# Substitutions at the interface of an antibody Fv and a DNA methyltransferase domain

The target was the 6-O-methylguanine DNA methyltransferase DNA binding domain protein from the Terrabacteria group.

Target sequence: MDALMTFDESVYAAVRLIPRGRVATYGQIALLCGNPRASRAVGWALRRNPSPGAEIPCHRVVNREGRLAPAFAFGGPGAQRDLLEAEGVPFFADGRVDLKRCAWYGPKEGGSV

Starting Fv, numbered sequentially along each chain: VH: EVQLVESGGGLVQPGGSLRLSCAASGFTEGPDEFHWVRQAPGKGLEWVASIGEGGIFISYADSVKGRFTISADTSKNTAYLQMNSLRAEDTAVYYCAREPVTDKFYWGQGTLVTVSS VL: DIQMTQSPSSLSASVGDRVTITCRASQSVYDYLAWYQQKPGKAPKLLIYSADDLESGVPSRFSGSRSGTDFTLTISSLQPEDFATYYCQQYFSETLTFGQGTKVEIK

This is the structural model for those sequences.
Amino acid sequence: MDALMTFDESVYAAVRLIPRGRVATYGQIALLCGNPRASRAVGWALRRNPSPGAEIPCHRVVNREGRLAPAFAFGGPGAQRDLLEAEGVPFFADGRVDLKRCAWYGPKEGGSV
Amino acid sequence: EVQLVESGGGLVQPGGSLRLSCAASGFTEGPDEFHWVRQAPGKGLEWVASIGEGGIFISYADSVKGRFTISADTSKNTAYLQMNSLRAEDTAVYYCAREPVTDKFYWGQGTLVTVSS
Amino acid sequence: DIQMTQSPSSLSASVGDRVTITCRASQSVYDYLAWYQQKPGKAPKLLIYSADDLESGVPSRFSGSRSGTDFTLTISSLQPEDFATYYCQQYFSETLTFGQGTKVEIK
């Protein structure tokens, strides 16, 4: 179907859709890309992103427990957290994102309420 | 000068435990994944467990789920494999492999685990 | 789990021969496929990553290709040092898997 789009490109397209103030899990992005068991490959795609933080909001992707990536891609320790807090994303005291309050499940989420 | 050094292998009785370590040195670039891959005598390669980006990604082969735990200490650039409830079929050379962001897959020389009465 | 069916399990060839080894994935792994060489008593060595990208320091006689879920490792002119077992590995899914291996013997 999308013979002209690589898996990485489909990941970037999906991540661009995450609204400010919301987060998605690697598994949710994998599901949106049609490959629900490919959360690891989503992580690789985000690490390969040539324009981190500026065009593709990679900082809005967290693991299934709400844990953040190590700081290398976002400009240092705490950078991903700072970006998410500036967007109003709620955190638990242990540093995990409170997914119940801000998880995004795809474009249909807003339309199916 | 990239090196991966496994340690902690040895002889253990069925039902016993071992903890393997994989110390990485000479890597200069960002986060990568550590993998444990084993090879039983005369057999092919079998993936065991992976840990990526300081614990963001963790996965296990079905044959070891619930018995093995992978972890990493990024400050020491070291991965660990805690192996509990060992069985004779776990006998193998255990390799540590590092799947780097820089497209360099590196392997250690392996550490032998023998599970035998 | 994604199964990797590798063929042949073994082959014999002469120095200078073109050798082809194939892997078929049970479902799409896109280009998330690697090829390894393992010599007796040694750890595996990466040859090809991303289906067709040659690892640094690997001789140019090695190449990889993909057609859908079918992947091919080619050695264009077999050399004596290419006696080894070769494995494919998908790294697309959460559960990584290897092919069963292909032993290449030099006549």
């Amino acid at each position: 179907m999308d013979a002209l789009m690589t898996f990485d490109e489909s990941v970037y397209a999906a991540v661009r859709l995450i609204p400010r103030g919301r987060v998605a899990t690697y598994g949710q992005i994998a599901l949106l890309c049609g490959n629900p068991r490919a959360s690891r490959a989503v992580g690789w795609a985000l690490r390969r992103n040539p324009s981190p933080g500026a065009e593709i909001p990679c900082h809005r992707v967290v693991n299934r427990e709400g844990r953040l990536a190590p700081a290398f891609a976002f400009g240092g320790p705490g950078a991903q957290r700072d970006l998410l807090e500036a967007e109003g994303v709620p955190f638990f005291a242990d540093g995990r994102v409170d997914l119940k309050r801000c998880a995004w499940y795809g474009p249909k989420e807003g339309g199916s309420v | 000068e990239v090196q991966l050094v496994e340690s902690g292998g040895g002889l253990v009785q069925p039902g016993g435990s071992l903890r393997l370590s994989c110390a990485a040195s000479g890597f200069t670039e960002g986060p990568d994944e550590f993998h444990w891959v084993r090879q039983a005598p005369g057999k092919g390669l079998e993936w065991v467990a992976s840990i990526g980006e300081g614990g963001i990604f963790i996965s296990y082969a079905d044959s070891v789920k619930g018995r093995f735990t992978i972890s990493a200490d990024t400050s020491k650039n070291t991965a660990y494999l805690q192996m509990n409830s060992l069985r004779a079929e776990d006998t193998a050379v255990y390799y540590c492999a590092r799947e780097p962001v820089t497209d360099k897959f590196y392997w250690g020389q392996g550490t032998l685990v023998t599970v035998s009465s | 789990d994604i199964q990797m069916t590798q063929s042949p399990s073994s082959l014999s060839a002469s120095v200078g021969d073109r050798v082809t080894i194939t892997c078929r994935a049970s479902q799409s792994v896109y280009d998330y496929l690697a090829w390894y060489q393992q010599k007796p008593g040694k750890a595996p060595k990466l040859l090809i990553y991303s289906a067709d990208d040659l690892e640094s320091g690997v001789p140019s006689r090695f190449s990889g290709s993909r057609s859908g879920t079918d992947f091919t490792l080619t050695i264009s002119s077999l050399q004596p040092e290419d006696f080894a077992t070769y494995y494919c590995q998908q790294y697309f899914s959460e559960t990584l898997t290897f092919g069963q291996g292909t032993k290449v013997e030099i006549k």

All structures and all judgements of binding came from computed predictions, and none was measured.

## Heavy CDR3 and the surroundings of target Arg40 and Trp44

The first candidate, Pro100Thr in heavy CDR3, ranked far better than the starting design and became the current lead. Both proline and threonine only grazed target Trp44, but heavy Glu99 gained a hydrogen bond to that tryptophan, and light Ser93 gained a backbone hydrogen bond to target Arg40. Removing the rigid proline may have let the loop position its neighbouring residues more favourably.

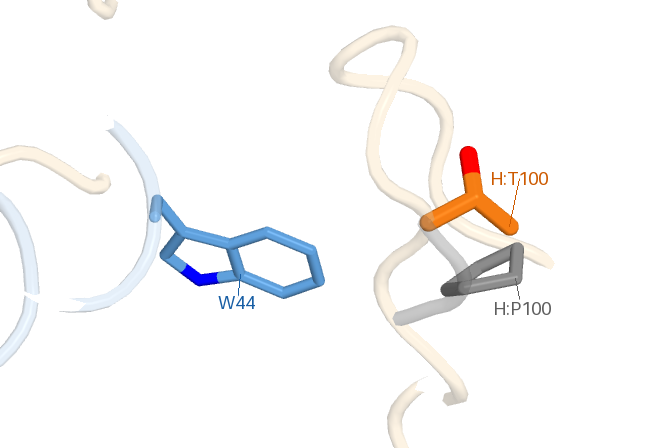
Heavy Pro100Thr beside target Trp44, with the old side chain in gray, the new one in orange and the target in blue. In every panel, a dashed line is a polar contact in that particular model; a bond that most other predictions lack is treated as absent in the text.

Tyr91Gln and Leu96Tyr, made together in light CDR3, were predicted to be severely damaging. Light Tyr91 had formed a backbone hydrogen bond to target Arg40, whereas glutamine held no lasting contact. Light Tyr96 added a hydrogen bond to the arginine that leucine had simply rested against, but the bonds just gained by heavy Glu99 and light Ser93 disappeared. This pairing could not separate the effects of its substitutions.

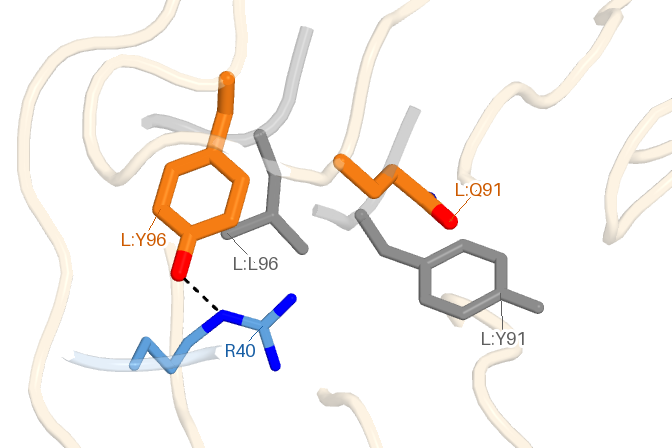
Light Tyr91Gln and Leu96Tyr with target Arg40.

Pro31Glu in heavy CDR1 ranked about level with the current lead and was not retained. Proline had lain against target Arg47 and Phe72; glutamate instead met Trp44 and formed a salt bridge with Arg47. The new charge pair may have been offset by the loss of the Phe72 contact and of a backbone hydrogen bond from heavy Ile56 to target Asn63.

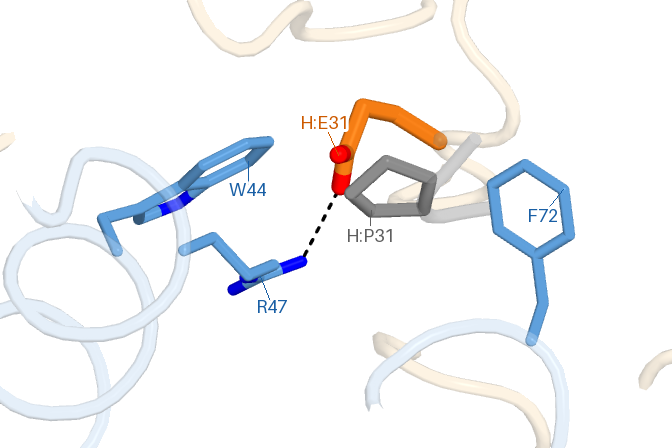
Heavy Pro31Glu among target Trp44, Arg47 and Phe72.

On its own, light Leu96Tyr ranked far worse. Like leucine, the tyrosine lay against target Arg40, but the salt bridge between that arginine and heavy Glu99 was lost, and a new hydrogen bond from heavy Ser59 did not compensate. The larger ring probably disturbed the arrangement of partners around the arginine.

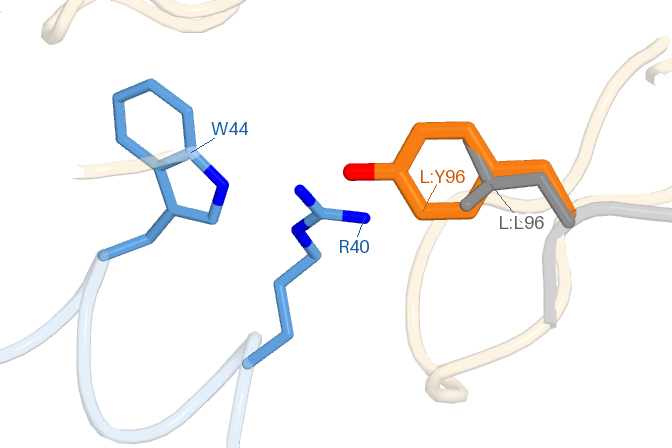
Light Leu96Tyr near target Arg40 and Trp44.

## The light chain against target Phe7 and the Asn35 loop

In light CDR1, Tyr30Trp was predicted to be tolerated, with no gain to displace the current lead. Tryptophan preserved the contact with target Phe7 and reached Thr6, while giving up the hydrogen bond from tyrosine to Asn35. That bond appeared dispensable, at least when a broader aromatic surface replaced it.

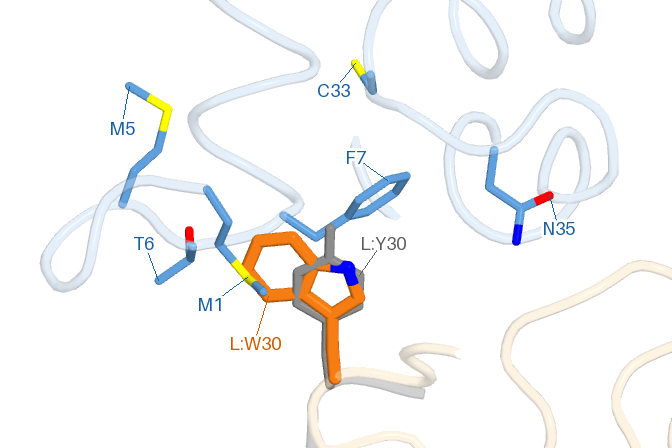
Light Tyr30Trp with nearby target residues, including Thr6, Phe7 and Asn35.

The candidate carrying Phe92Tyr in light CDR3 ranked worse. Either ring sat among target Phe7, Asn35, Ala38 and Ala41, although with tyrosine present light Tyr30 lost its hydrogen bond to Asn35. This largely nonpolar patch may have offered neither room nor a partner for the added hydroxyl.

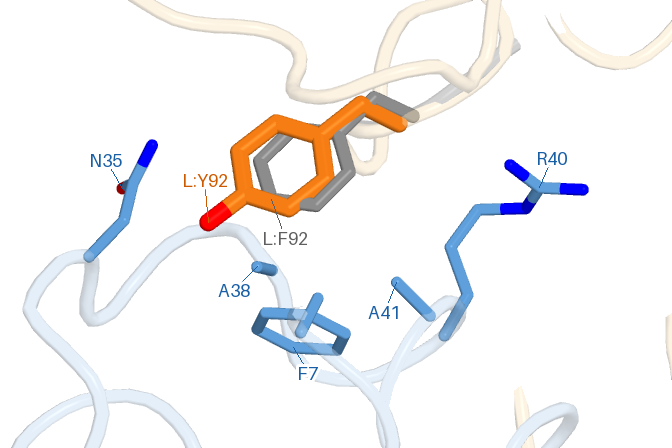
Light Phe92Tyr among target Phe7, Asn35, Ala38, Arg40 and Ala41.

Next along the loop, light Ser93Ala left the ranking essentially unchanged and was set aside. The hydrogen bond to target Arg40 came from this residue's backbone and survived the substitution, suggesting that the serine hydroxyl contributed little.

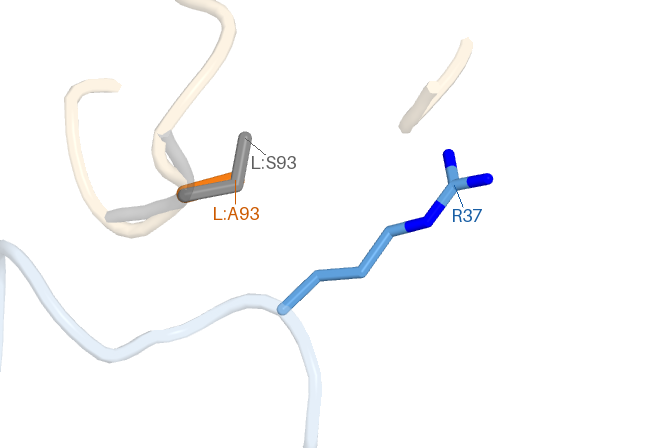
Light Ser93Ala beside target Arg37.

Light Phe92Trp was predicted to be strongly damaging. Tryptophan met the same target residues as phenylalanine, and the bond from light Tyr30 to target Asn35 was again lost. Because Tyr30Trp had shed that bond without penalty, crowding seemed the likelier cause. This reading also fitted the trend at light position 92, where the bulkier replacement cost more.

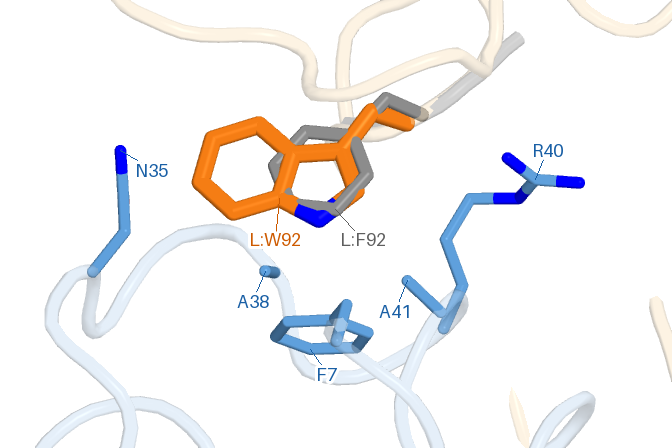
Light Phe92Trp with target Phe7, Asn35, Ala38, Arg40 and Ala41.

## The surface spanning target Tyr26, Arg40 and Trp44

Phe57Leu in heavy CDR2 ranked about the same as the current lead, which stayed in place. Phenylalanine had covered target Tyr26, Ser39, Arg40 and Gly43, while leucine reached only Tyr26. The wider footprint of the ring apparently added little.

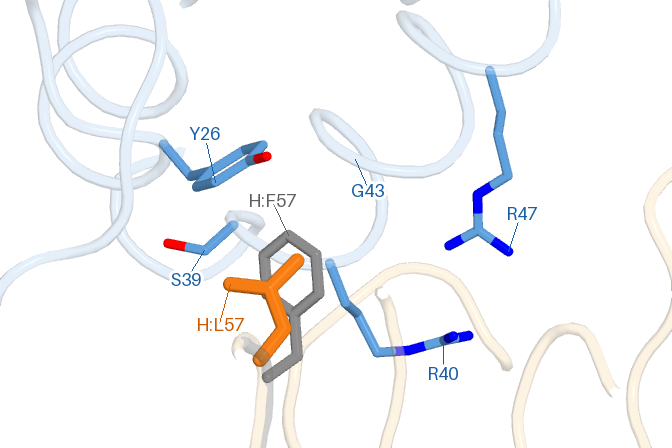
Heavy Phe57Leu facing target Tyr26, Ser39, Arg40, Gly43 and Arg47.

Combining heavy Phe57Leu with Glu33Asp in heavy CDR1 was predicted to be advantageous, and both substitutions entered the current lead. Aspartate kept glutamate's salt bridges to target Arg40 and Arg47 and its hydrogen bond to Trp44, while leucine again touched only Tyr26. Nearby, heavy His35 came against target Arg40, and heavy Glu53 against target Tyr26 and Gly43. The shorter acid may have let the surfaces approach more closely. The neutral result for leucine alone pointed to aspartate, although the benefit might have required both.

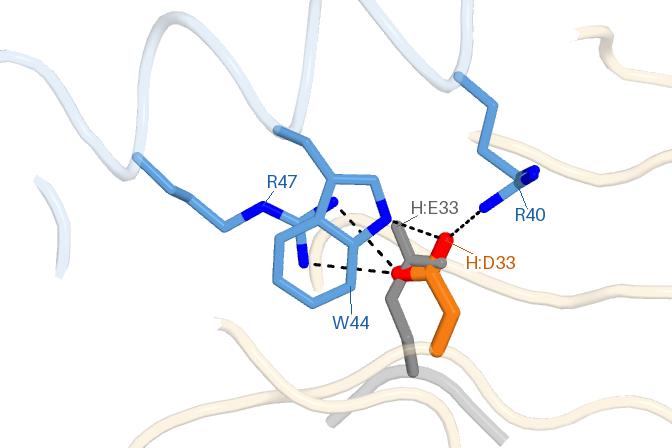
Heavy Glu33Asp with target Arg40, Trp44 and Arg47.

Light Leu96Tyr, tried again in this background, ranked worse. The position remained in contact with target Arg40, but light Tyr91 lost its backbone hydrogen bond to that residue. Every candidate containing light Tyr96 had thus lost some interaction with the arginine, consistent with a site too confined for the ring.

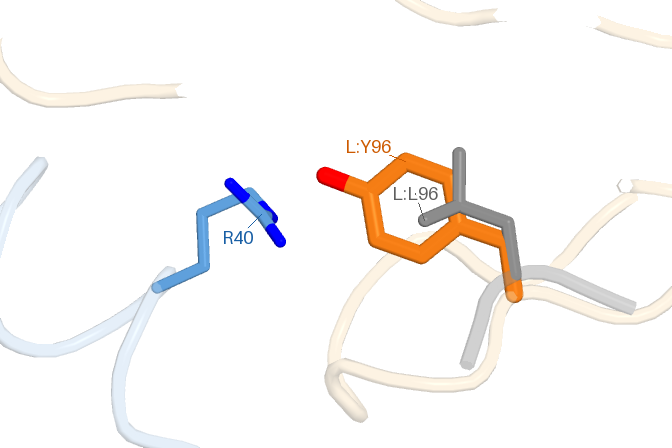
Light Leu96Tyr next to target Arg40.

Val101Thr in heavy CDR3 and Ser28Gly in light CDR1 were together predicted to be neutral, and neither was kept. Threonine, similar in shape to valine, maintained the contact with target Trp44. Serine had only brushed target Asn35, so glycine had little to lose.

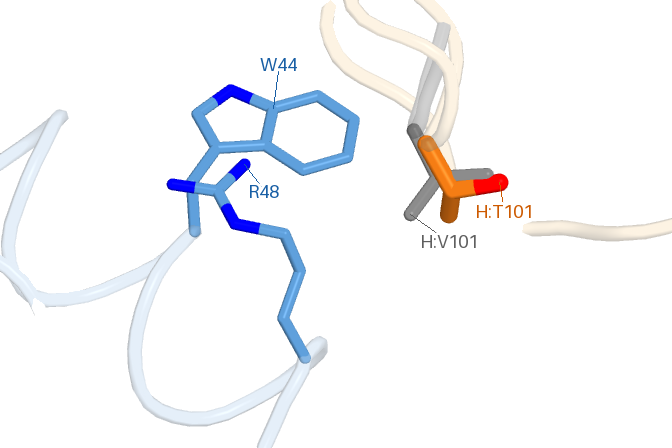
Heavy Val101Thr near target Trp44 and Arg48.

With Ile56Leu in heavy CDR2, the ranking hardly moved, and isoleucine remained. Leucine preserved the contacts with target Tyr26, Asn63 and Ala69, including the backbone hydrogen bond to Asn63, and extended to Arg67 and Leu68. Covering more of this target loop brought no predicted benefit.

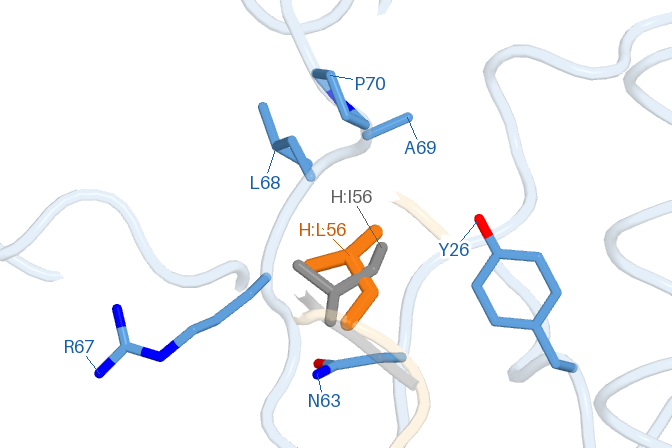
Heavy Ile56Leu against target Tyr26, Asn63, Arg67, Leu68, Ala69 and Pro70.

A candidate altering both CDR3 loops, with heavy Thr100Trp and light Ser93Gln, ranked worse. Despite its size, tryptophan only skimmed target Trp44, as threonine had, and heavy Val101 lost contact with that ring. Glutamine lacked the backbone hydrogen bond to target Arg40 that serine and alanine had made, and light Glu94 lost its salt bridge to target Arg37. Either enlarged side chain could have displaced its loop.

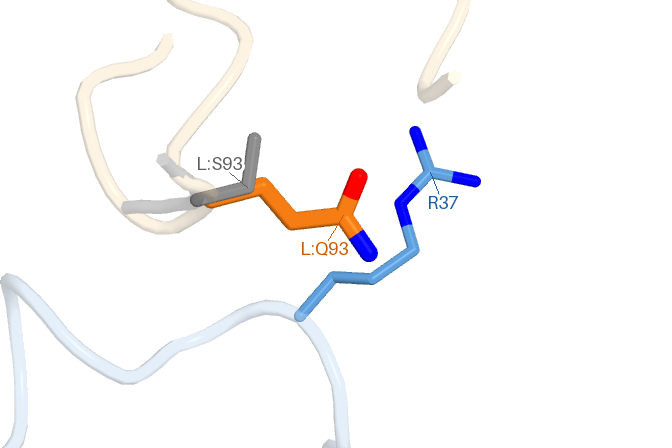
Light Ser93Gln beside target Arg37.

## Heavy CDR1 and light CDR3 at the target arginines

Heavy Pro31Gly was predicted to be tolerated but did not replace the current lead. It exchanged the contact between proline and target Phe72 for a backbone hydrogen bond to Arg47. Together with the earlier glutamate, this suggested a permissive position.

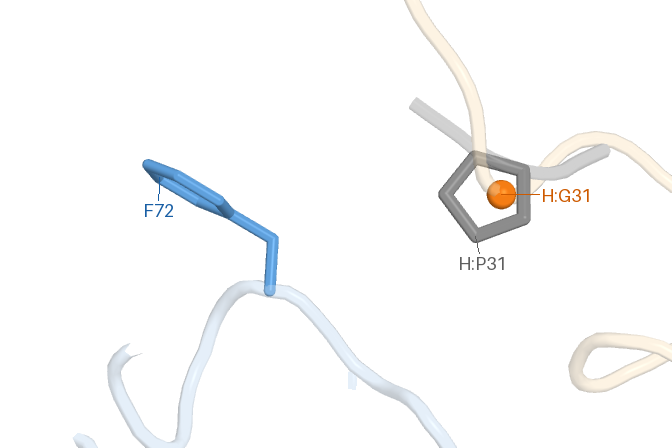
Heavy Pro31Gly near target Phe72.

Heavy Asp33Leu ranked far worse. The complex could not be modelled reliably, so no new contacts could be described. Leucine resembles aspartate in size but cannot supply its salt bridges to target Arg40 and Arg47 or its hydrogen bond to Trp44, making the missing carboxylate the probable cause.

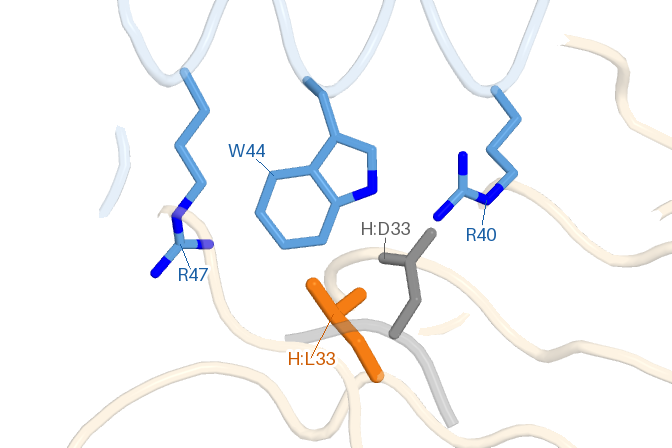
Heavy Asp33Leu with target Arg40, Trp44 and Arg47.

Glu94Asp in light CDR3 ranked better and was carried into the current lead. Both acids lay against target Arg37 and shared a hydrogen bond with it, backbone to backbone. Aspartate gave up the salt bridge to that arginine, but settled against Ala38 and Ser39 and formed hydrogen bonds to the backbone of Ser39 and Arg40. These residues begin a target helix, where exposed amide groups commonly welcome a short acidic side chain. Such capping plausibly outweighed the lost charge pair.

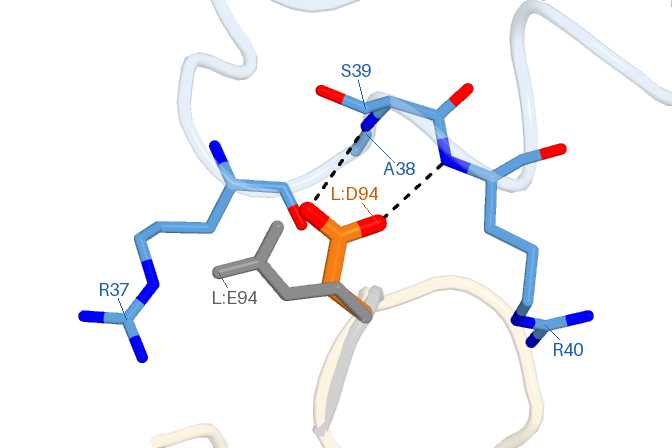
Light Glu94Asp alongside target Arg37, Ala38, Ser39 and Arg40.

Heavy Asp33Met, paired with Thr95Trp in light CDR3, was predicted to be damaging. Methionine still touched target Arg40 and Trp44 but made none of aspartate's polar interactions, and heavy Glu53 lost its hold on target Tyr26. Tryptophan lay against target Arg37, which threonine had scarcely reached. The substitutions were not tested separately, though the outcome agreed with a preference for an acid at heavy position 33.

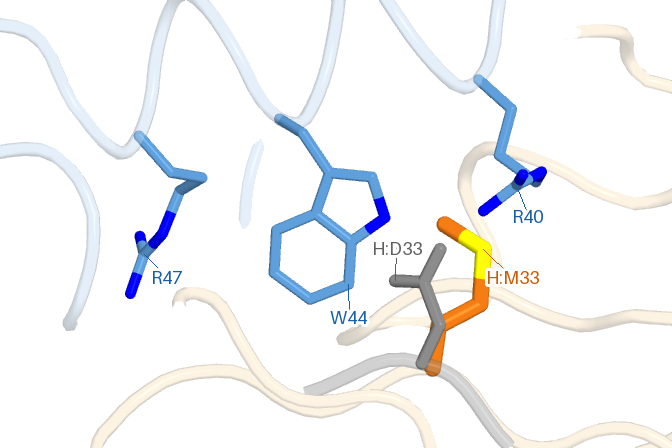
Heavy Asp33Met among target Arg40, Trp44 and Arg47.

## The interface as a whole

The best design combined heavy Glu33Asp, Phe57Leu and Pro100Thr with light Glu94Asp. It ranked far better than the starting Fv, and its interface was predicted with confidence.

Final design: VH: EVQLVESGGGLVQPGGSLRLSCAASGFTEGPDDFHWVRQAPGKGLEWVASIGEGGILISYADSVKGRFTISADTSKNTAYLQMNSLRAEDTAVYYCARETVTDKFYWGQGTLVTVSS VL: DIQMTQSPSSLSASVGDRVTITCRASQSVYDYLAWYQQKPGKAPKLLIYSADDLESGVPSRFSGSRSGTDFTLTISSLQPEDFATYYCQQYFSDTLTFGQGTKVEIK

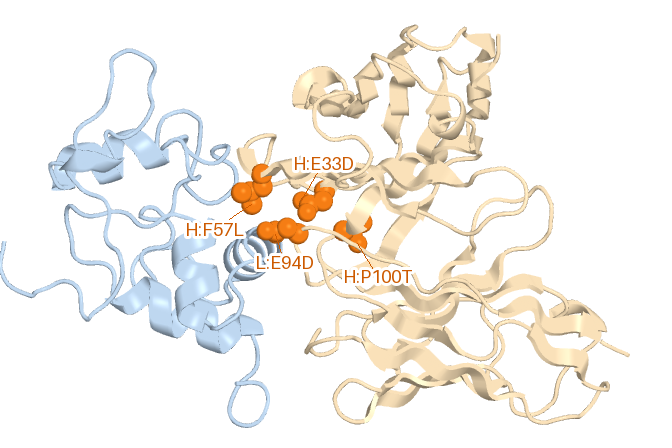
The final complex, with the target in pale blue, the binder in pale orange and the side chains that differ from the start as orange spheres.

The predictions favoured a binder that met the target's arginines with well-placed acids. At the centre, heavy Asp33 engaged target Arg40, Trp44 and Arg47, supported by salt bridges from heavy Glu99 to Arg40, heavy Glu53 to Arg47 and heavy Asp103 to Arg48. Length appeared to matter alongside charge: aspartate was preferred to glutamate at light position 94, against the start of the target helix, and at heavy position 33 when accompanied by heavy Leu57.

Around these acids, the favoured side chains were threonine rather than proline at heavy position 100, phenylalanine at light position 92 against the target Phe7 patch, and leucine at light position 96 beside target Arg40. A small residue at light position 93 preserved the backbone bond to that arginine. Heavy positions 31, 56, 57 and 101 and light positions 28 and 30 accepted the alternatives tried. The predictions argued against a hydrophobic replacement for the acid at heavy position 33, against larger rings at light position 92 and against tyrosine at light position 96.